# Shaping a minibinder against a DUF721 protein

The target is a DUF721 domain-containing protein from an Ignavibacteria bacterium, and the sequence used may cover just one domain. Its binding site lies along helices that mix nonpolar side chains with polar and charged ones.

Target sequence: MSTDIKSLSQILNDVLNKYELNEIVEKNLLIEKFKEVVGEQIAKQVEFKNFEKGILTIEVESSSWKNEIFLLREQIIEKINNAFGKQIVKELKIL

Starting binder, 82 residues: SEAAEKYFKELIKEADRLDEKSKKTGSLEYKRQAFLLGMAAVFEYKDVSGKSPDEVKELAFKYAKNDVIKNSIKEAVKILNN

A model of the two together, with the target as the first chain:
């Protein structure tokens, strides 16, 4: 590291203090974990519509992929919540 | 400046590397750090360069490889444009 810069720790602390980013970051991490859990092929078919009060709302146009996700919904919720160490998702709503 | 842009590039590369480490370890904490660093890189470069948020976004997209980091850049730019 040969640059004249703030440390990584200073940069992250400055951003956290200045911008109050917790909800934005948490939502985006949740979406990324969802994609990891269902896999890239299924993730491409999913549109993330909303996340409020523990309800993650997605839209899936393909009937076969919609049914697949529905059958796995409890497993998907469990894997996301385990990764976060808390009950962040209470319900998966599939449009 | 050229030095500021080089540092910006290095921060984006480090964010990509943290995301890769998250994938290898399964750690959400590394992914959280990666996402935050992508956002922080945008805020820092905007302050130093005086460029518009959209100009910073276009440059950041040249450096970022991972979708998670590109998404972090979009979120930071959204904040700056608000």
């Amino acid at each position: 590291m040969s640059t004249d810069i703030k440390s990584l720790s200073q940069i992250l602390n400055d951003v956290l203090n200045k911008y109050e980013l917790n909800e934005i970051v948490e939502k985006n991490l949740l979406i990324e974990k969802f994609k990891e859990v269902v896999g890239e092929q299924i993730a491409k078919q999913v549109e993330f519509k909303n996340f409020e009060k523990g309800i993650l709302t997605i839209e899936v146009e393909s009937s076969s992929w919609k049914n697949e996700i529905f059958l796995l919904r409890e497993q998907i919720i469990e894997k996301i919540n385990n990764a976060f160490g808390k009950q962040i998702v209470k319900e998966l709503k599939i449009l | 400046s050229e030095a500021a842009e080089k540092y910006f590039k290095e921060l984006i590369k480090e964010a990509d590397r943290l995301d890769e480490k998250s994938k290898k370890t399964g750690s959400l904490e590394y992914k959280r750090q990666a996402f935050l660093l992508g956002m922080a890189a945008v805020f820092e470069y905007k302050d130093v360069s005086g460029k518009s948020p959209d100009e910073v976004k276009e440059l950041a997209f040249k450096y970022a490889k991972n979708d998670v980091i590109k998404n972090s850049i979009k979120e930071a730019v959204k904040i700056l444009n608000n």

All structures and binding effects here are computed, and none has been tested experimentally. Each variant makes one or more replacements in the binder and is compared with the baseline, the best design up to that point.

## Around target Glu32, Ile11 and Phe84

Val68, in the binder's fourth helix, rests against target Glu32. What does Val68→Phe do? Predicted binding is improved, and this variant becomes the baseline. The ring keeps Glu32 and also reaches target Leu29, while binder Lys31 gains contact with Glu32. The larger side chain probably covers surface that valine cannot reach.

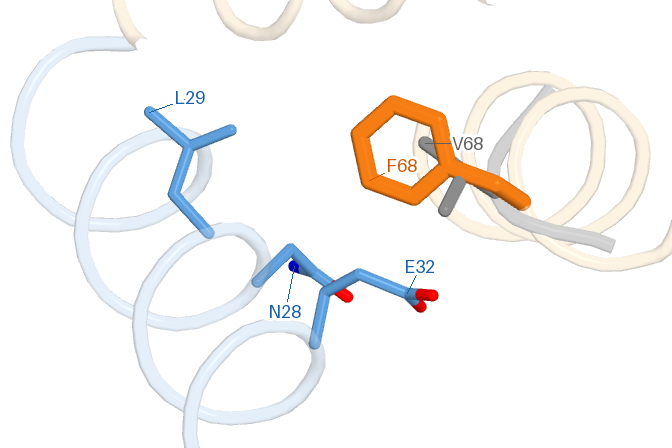
Val68→Phe near target Asn28, Leu29 and Glu32, with the old side chain gray, the new one orange and target residues blue. Throughout, dashed lines are the polar contacts of just the one model drawn; the text goes by what most predictions agree on, which may be fewer bonds.

In the binder's first helix, Tyr7 only grazes target Ile11. How does Tyr7→Met fare? Predicted binding is essentially unchanged, so the baseline stays. Methionine finds no lasting contact, but there seems to have been little to lose.

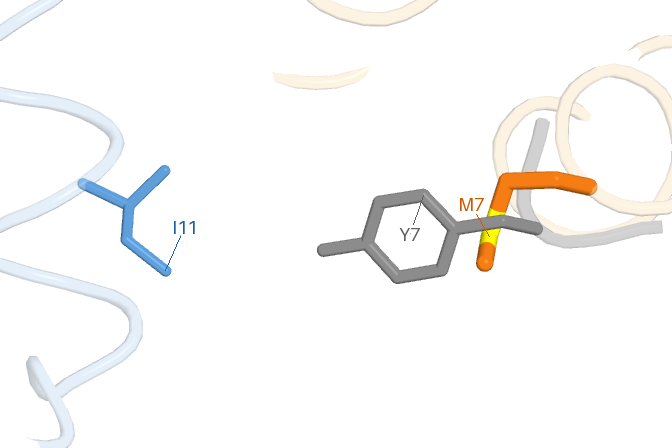
Tyr7→Met beside target Ile11.

Leu28, in the binder's second helix, lies against target Leu29 and Phe84. Does Leu28→Phe suit these nonpolar neighbors? It reduces predicted binding. Phenylalanine touches the same residues, so the contacts do not explain the loss, though a rigid ring may fit less comfortably.

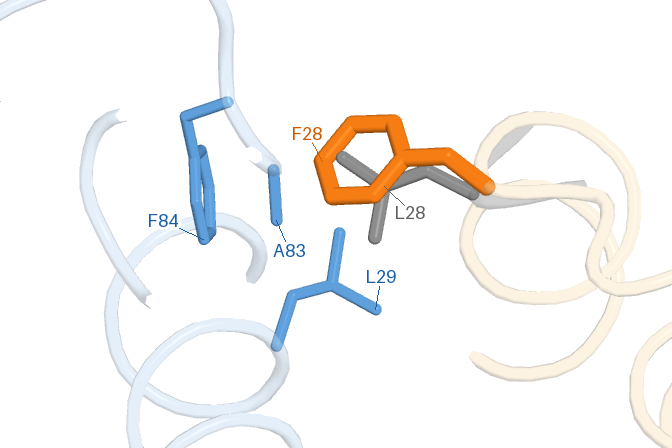
Leu28→Phe with target Leu29, Ala83 and Phe84.

## The Tyr19 patch and the surface around Leu29

Binder Lys31 touches target Leu29 and Glu32, Phe43 touches target Val15 and Tyr19, and Ile79 touches target Tyr19 and Ile24. What follows from Lys31→Leu/Phe43→Ile/Ile79→Phe? Predicted binding is improved, and all three replacements enter the baseline. Leu31 keeps both partners, Ile43 keeps only Tyr19, and Phe79 meets Tyr19 and target Leu21.

Elsewhere, binder Lys23 forms a salt bridge with target Glu32, binder Leu28 reaches target Lys33, and binder Met39 reaches target Ile24, although binder Phe68 loses target Leu29. Better nonpolar packing is a plausible cause, but no single replacement can be credited.

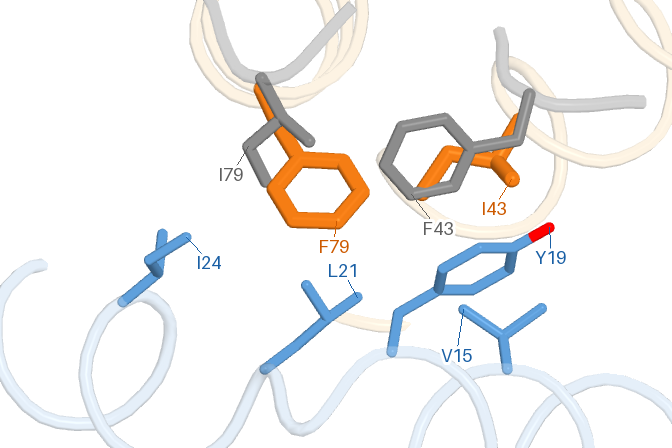
Ile79→Phe and Phe43→Ile among target Val15, Tyr19, Leu21 and Ile24.

Binder Arg32 pairs with target Glu26 and leans on target Leu29, Asp47 has no stable partner, and Phe79 covers target Tyr19 and Leu21. Where does Arg32→Ala/Asp47→Glu/Phe79→Val lead? Predicted binding stays about level, and the baseline is kept. Ala32 retains only Leu29, Val79 only Tyr19, and Glu47 remains unengaged. New contacts, including binder Ile43 with target Val15, may offset the losses.

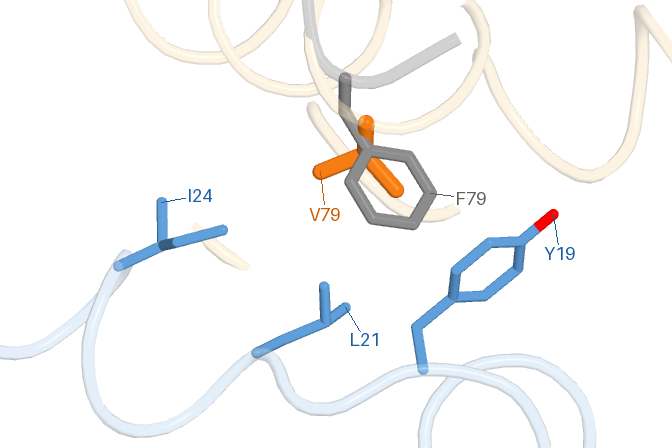
Phe79→Val facing target Tyr19, Leu21 and Ile24.

Binder Leu31 sits against target Leu29 and Glu32, Arg32 against target Glu26 and Leu29, and Glu75 against target Ile24. What about Leu31→Lys/Arg32→Gln/Glu75→Thr? Predicted binding is sharply reduced. Lys31 and Thr75 only skim the target, and Gln32 keeps Leu29 without the salt bridge. Binder Lys23 and Leu28 also lose target Glu32 and Lys33, respectively. The interface appears to loosen in several places, so the cost cannot be assigned to one replacement.

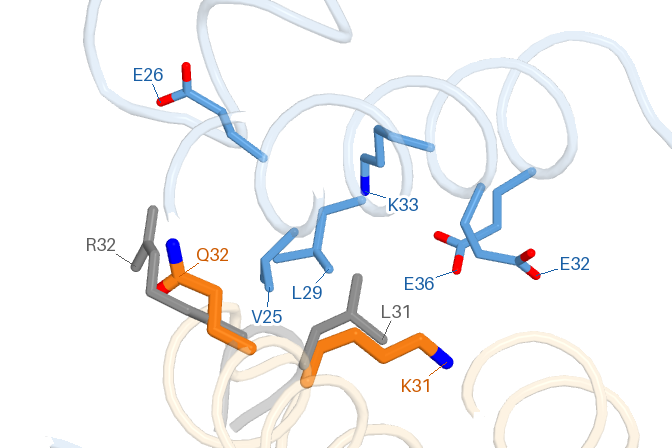
Leu31→Lys and Arg32→Gln near target Glu26, Leu29, Glu32 and Glu36.

Binder Leu28 now touches target Leu29, Lys33 and Phe84. How is Leu28→Glu received? Predicted binding is reduced. Glutamate keeps only Phe84 and brings its negative charge close to target Glu26, so repulsion and lost packing probably both contribute. Together with the phenylalanine result, this suggests that both shape and nonpolar character matter here.

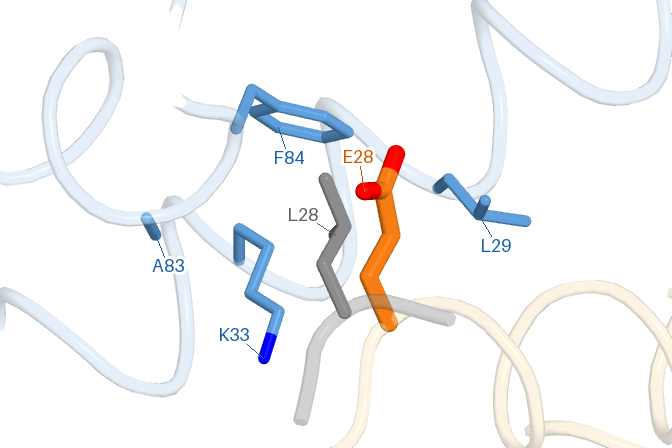
Leu28→Glu with target Leu29, Lys33, Ala83 and Phe84.

Binder Leu31 contacts target Leu29 and the acidic Glu32. What does a positive charge bring in Leu31→Arg? The variant has reduced predicted binding. Arginine keeps Leu29 and forms a salt bridge with target Glu36, but leaves Glu32. Binder Lys23 loses its own bridge to Glu32, and binder Leu28 loses target Lys33. The new ion pair apparently fails to repay the contacts given up.

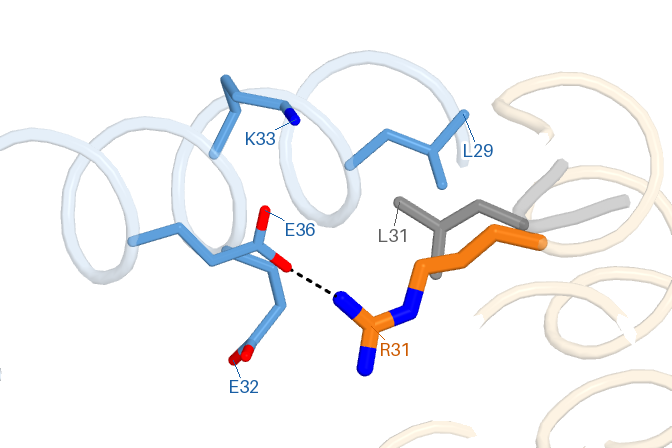
Leu31→Arg beside target Leu29, Glu32, Lys33 and Glu36.

Binder Phe68 lies on target Glu32. Can Phe68→Met do the same job? Predicted binding is reduced. Methionine still touches Glu32, but the bridge from binder Lys23 to that residue disappears. Since phenylalanine also outperformed valine, a broad, rigid ring may support this region best.

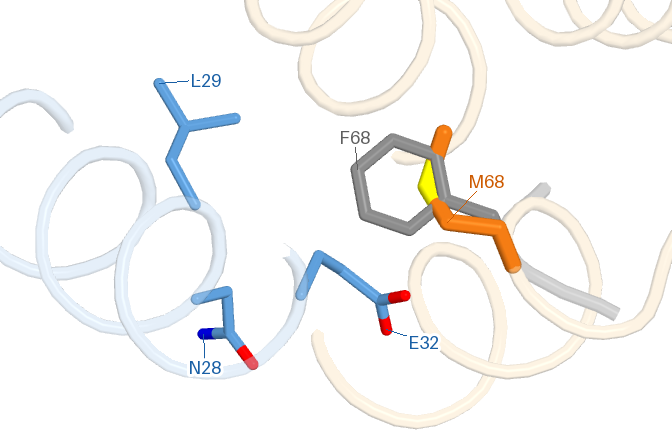
Phe68→Met near target Asn28, Leu29 and Glu32.

## The central helical face and the target's N-terminal end

Binder Arg32 engages target Glu26 and Leu29, Phe35 covers target Val25 and Asn28, and Phe79 covers target Tyr19 and Leu21. What comes of Arg32→Lys/Phe35→Gln/Phe79→Tyr? Predicted binding is greatly reduced. Lys32 keeps Leu29 but misses the salt bridge, Gln35 retains both neighbors, and Tyr79 adds a hydrogen bond to the backbone of Tyr19. Placing polar groups against nonpolar surface may be costly, though the three effects cannot be separated.

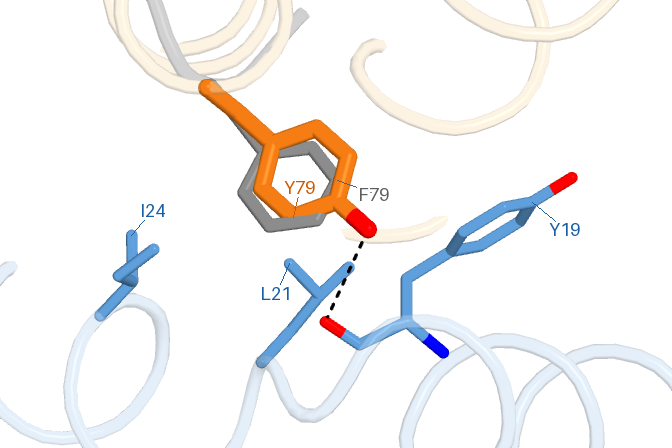
Phe79→Tyr with target Tyr19, Leu21 and Ile24.

In the current baseline, binder Tyr7 touches target Ile5 and Ile11 and hydrogen bonds to the backbone of target Lys6. Does Tyr7→Leu make a difference? Predicted binding is effectively unchanged, and tyrosine stays. Like methionine, leucine makes no persistent contact, suggesting that this position contributes little.

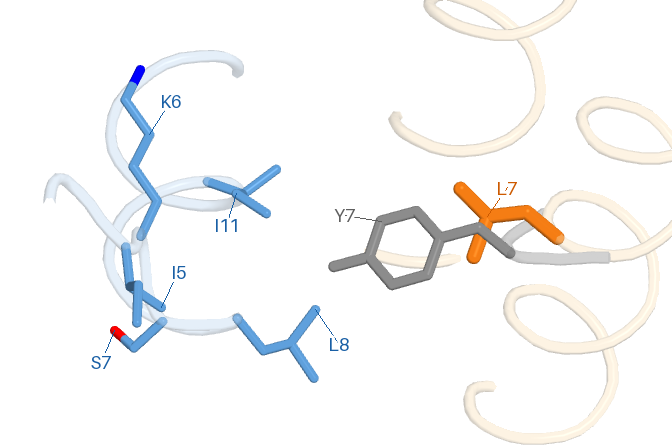
Tyr7→Leu near target Ile5, Lys6, Leu8 and Ile11.

Binder Arg32 meets target Glu26 and Leu29, Gln33 touches target Leu12, and Glu44 forms a salt bridge with target Lys6. What is the effect of Arg32→His/Gln33→Gly/Glu44→Gln? These replacements reduce predicted binding. His32 lies against target Val25 and Leu29, while Gly33 and Gln44 have no steady partners. The lost contacts may matter, as may glycine's tendency to destabilize a helix.

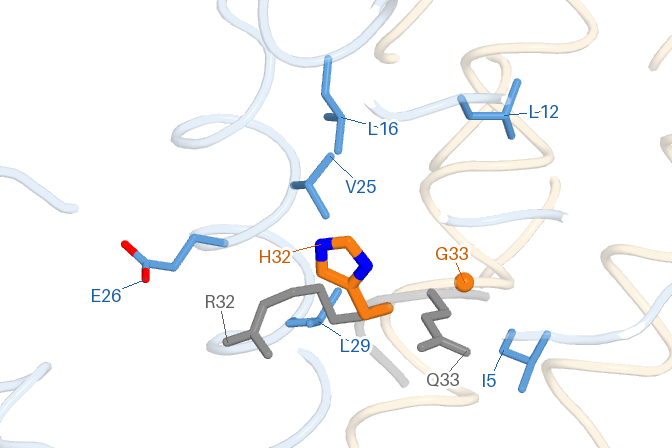
Arg32→His and Gln33→Gly near target Leu12, Val25, Glu26 and Leu29.

## The acidic residues and their neighbors

Binder Lys23 forms a salt bridge with target Glu32. How does Lys23→Arg compare? Predicted binding holds about steady, and lysine is retained. Arginine lies against Glu32 and pairs with both it and target Glu36. The extra bridge may add little because water competes for charged groups.

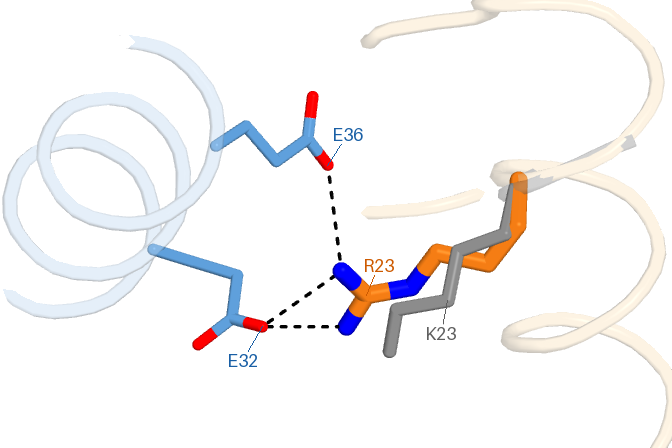
Lys23→Arg facing target Glu32 and Glu36.

Binder Arg32 pairs with target Glu26 and touches target Leu29. What happens with Arg32→Ile alone? Predicted binding is strongly reduced. Isoleucine keeps Leu29 but cannot form the bridge, and binder Leu28 loses target Lys33. Alanine also lacked the bridge in a variant that held level, so charge may be only part of the explanation. Isoleucine's branching near the backbone could also fit poorly.

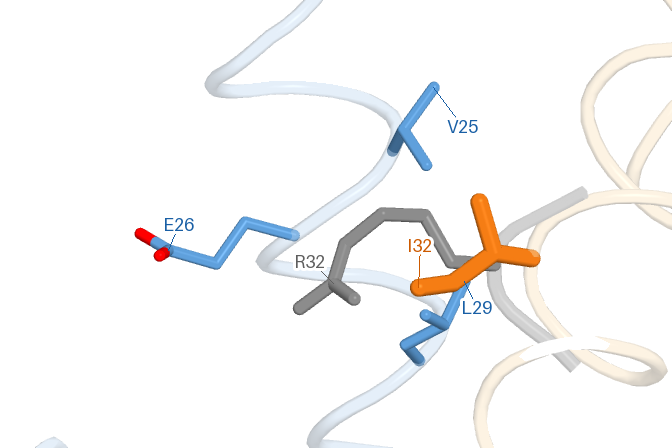
Arg32→Ile with target Val25, Glu26 and Leu29.

Binder Tyr7 contacts target Ile5, Lys6 and Ile11, Phe35 covers target Val25 and Asn28, and Glu75 touches target Ile24. How does the complex respond to Tyr7→Phe/Phe35→Lys/Glu75→Tyr? Predicted binding is reduced by a wide margin. The model no longer places the binder reliably, so new contacts cannot be read. Burying a charge at binder position 35 is one possible cause, but is not tested alone.

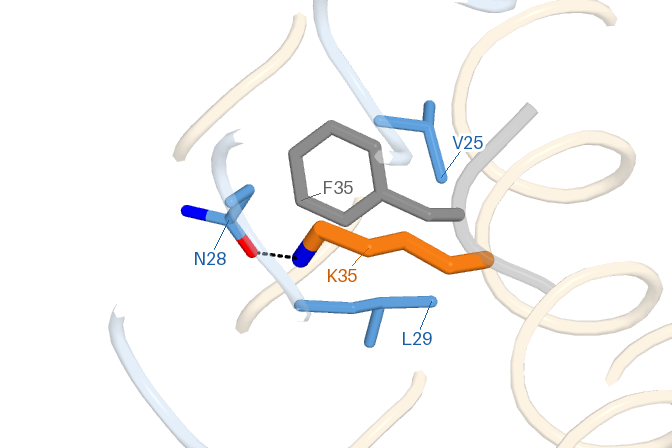
Phe35→Lys near target Val25, Asn28 and Leu29.

## Around target Leu8 and Leu12

Leu37, in the binder's second helix, touches target Leu8 and Leu12. What does Leu37→Ala do here? Predicted binding is improved, making this the new baseline. Alanine keeps Leu12, and binder Glu14 now meets Leu8. The smaller side chain may let the target helix settle more comfortably against the binder.

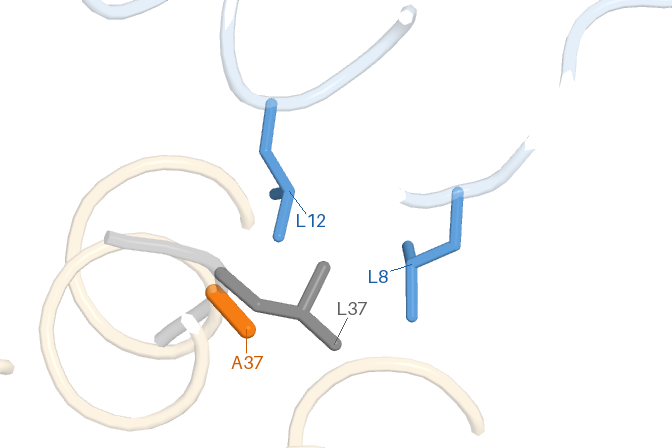
Leu37→Ala beside target Leu8 and Leu12.

In this baseline, binder Arg32 hydrogen bonds to target Asn13 and touches target Leu29, Gln33 contacts target Leu12, and Phe35 covers target Val25 and Asn28. What results from Arg32→Gln/Gln33→Val/Phe35→Tyr? Predicted binding is reduced. Gln32 keeps only Leu29, Val33 meets target Ile5, Leu8 and Ser9, and Tyr35 adds a hydrogen bond to Asn28. Binder Glu14, Leu28 and Ala37 lose target Leu8, Leu29 and Leu12, respectively, suggesting a shift toward less favorable packing.

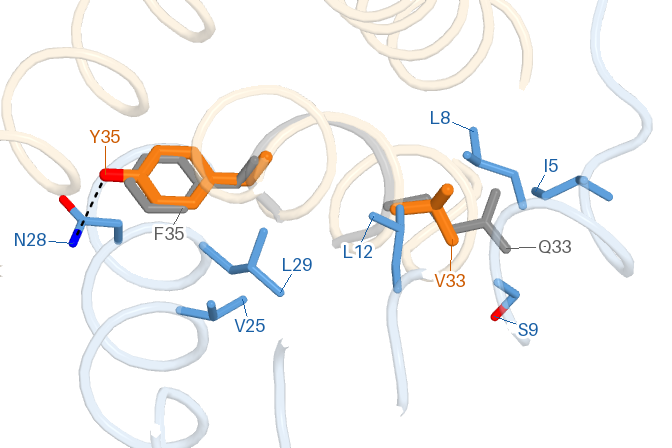
Phe35→Tyr and Gln33→Val among target Ile5, Leu8, Ser9, Leu12, Val25 and Asn28.

## The whole interface

The best design carries Lys31→Leu/Leu37→Ala/Phe43→Ile/Val68→Phe/Ile79→Phe. Its predicted binding is greatly improved over the start, and its interface is modeled with confidence.

Best binder sequence: SEAAEKYFKELIKEADRLDEKSKKTGSLEYLRQAFLAGMAAVIEYKDVSGKSPDEVKELAFKYAKNDFIKNSIKEAVKFLNN

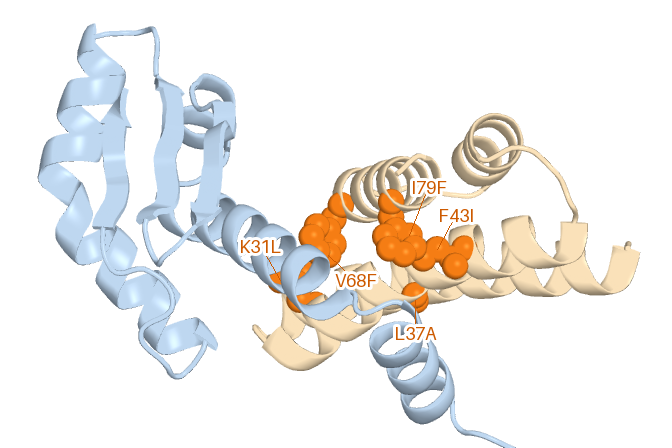
The whole final complex, with the target pale blue, the binder pale orange and side chains that differ from the start as orange spheres.

The predictions favor a largely nonpolar face on the binder's second helix, supported by its fourth. Binder Leu28 and Leu31 flank target Leu29, Phe35 covers target Val25 and Asn28, and Phe68 lies on target Glu32. Beside target Leu12, small alanine suits binder position 37 better than leucine. Binder Leu36, Met39 and Ala40 extend this face but were never varied. Binder Ile43 and Phe79 meet target Tyr19, though their separate contributions are unknown.

Among the polar positions, the models favor keeping binder Arg32 and accept lysine or arginine at 23, opposite the target's acidic residues. They disfavor phenylalanine or glutamate at binder position 28, arginine at 31, isoleucine at 32 and methionine at 68. More polar residues at 35 also look risky, although they were tried only in combinations. Above all, the predictions favor side chains that fit the existing packing, and an added salt bridge or hydrogen bond is no assurance of a gain.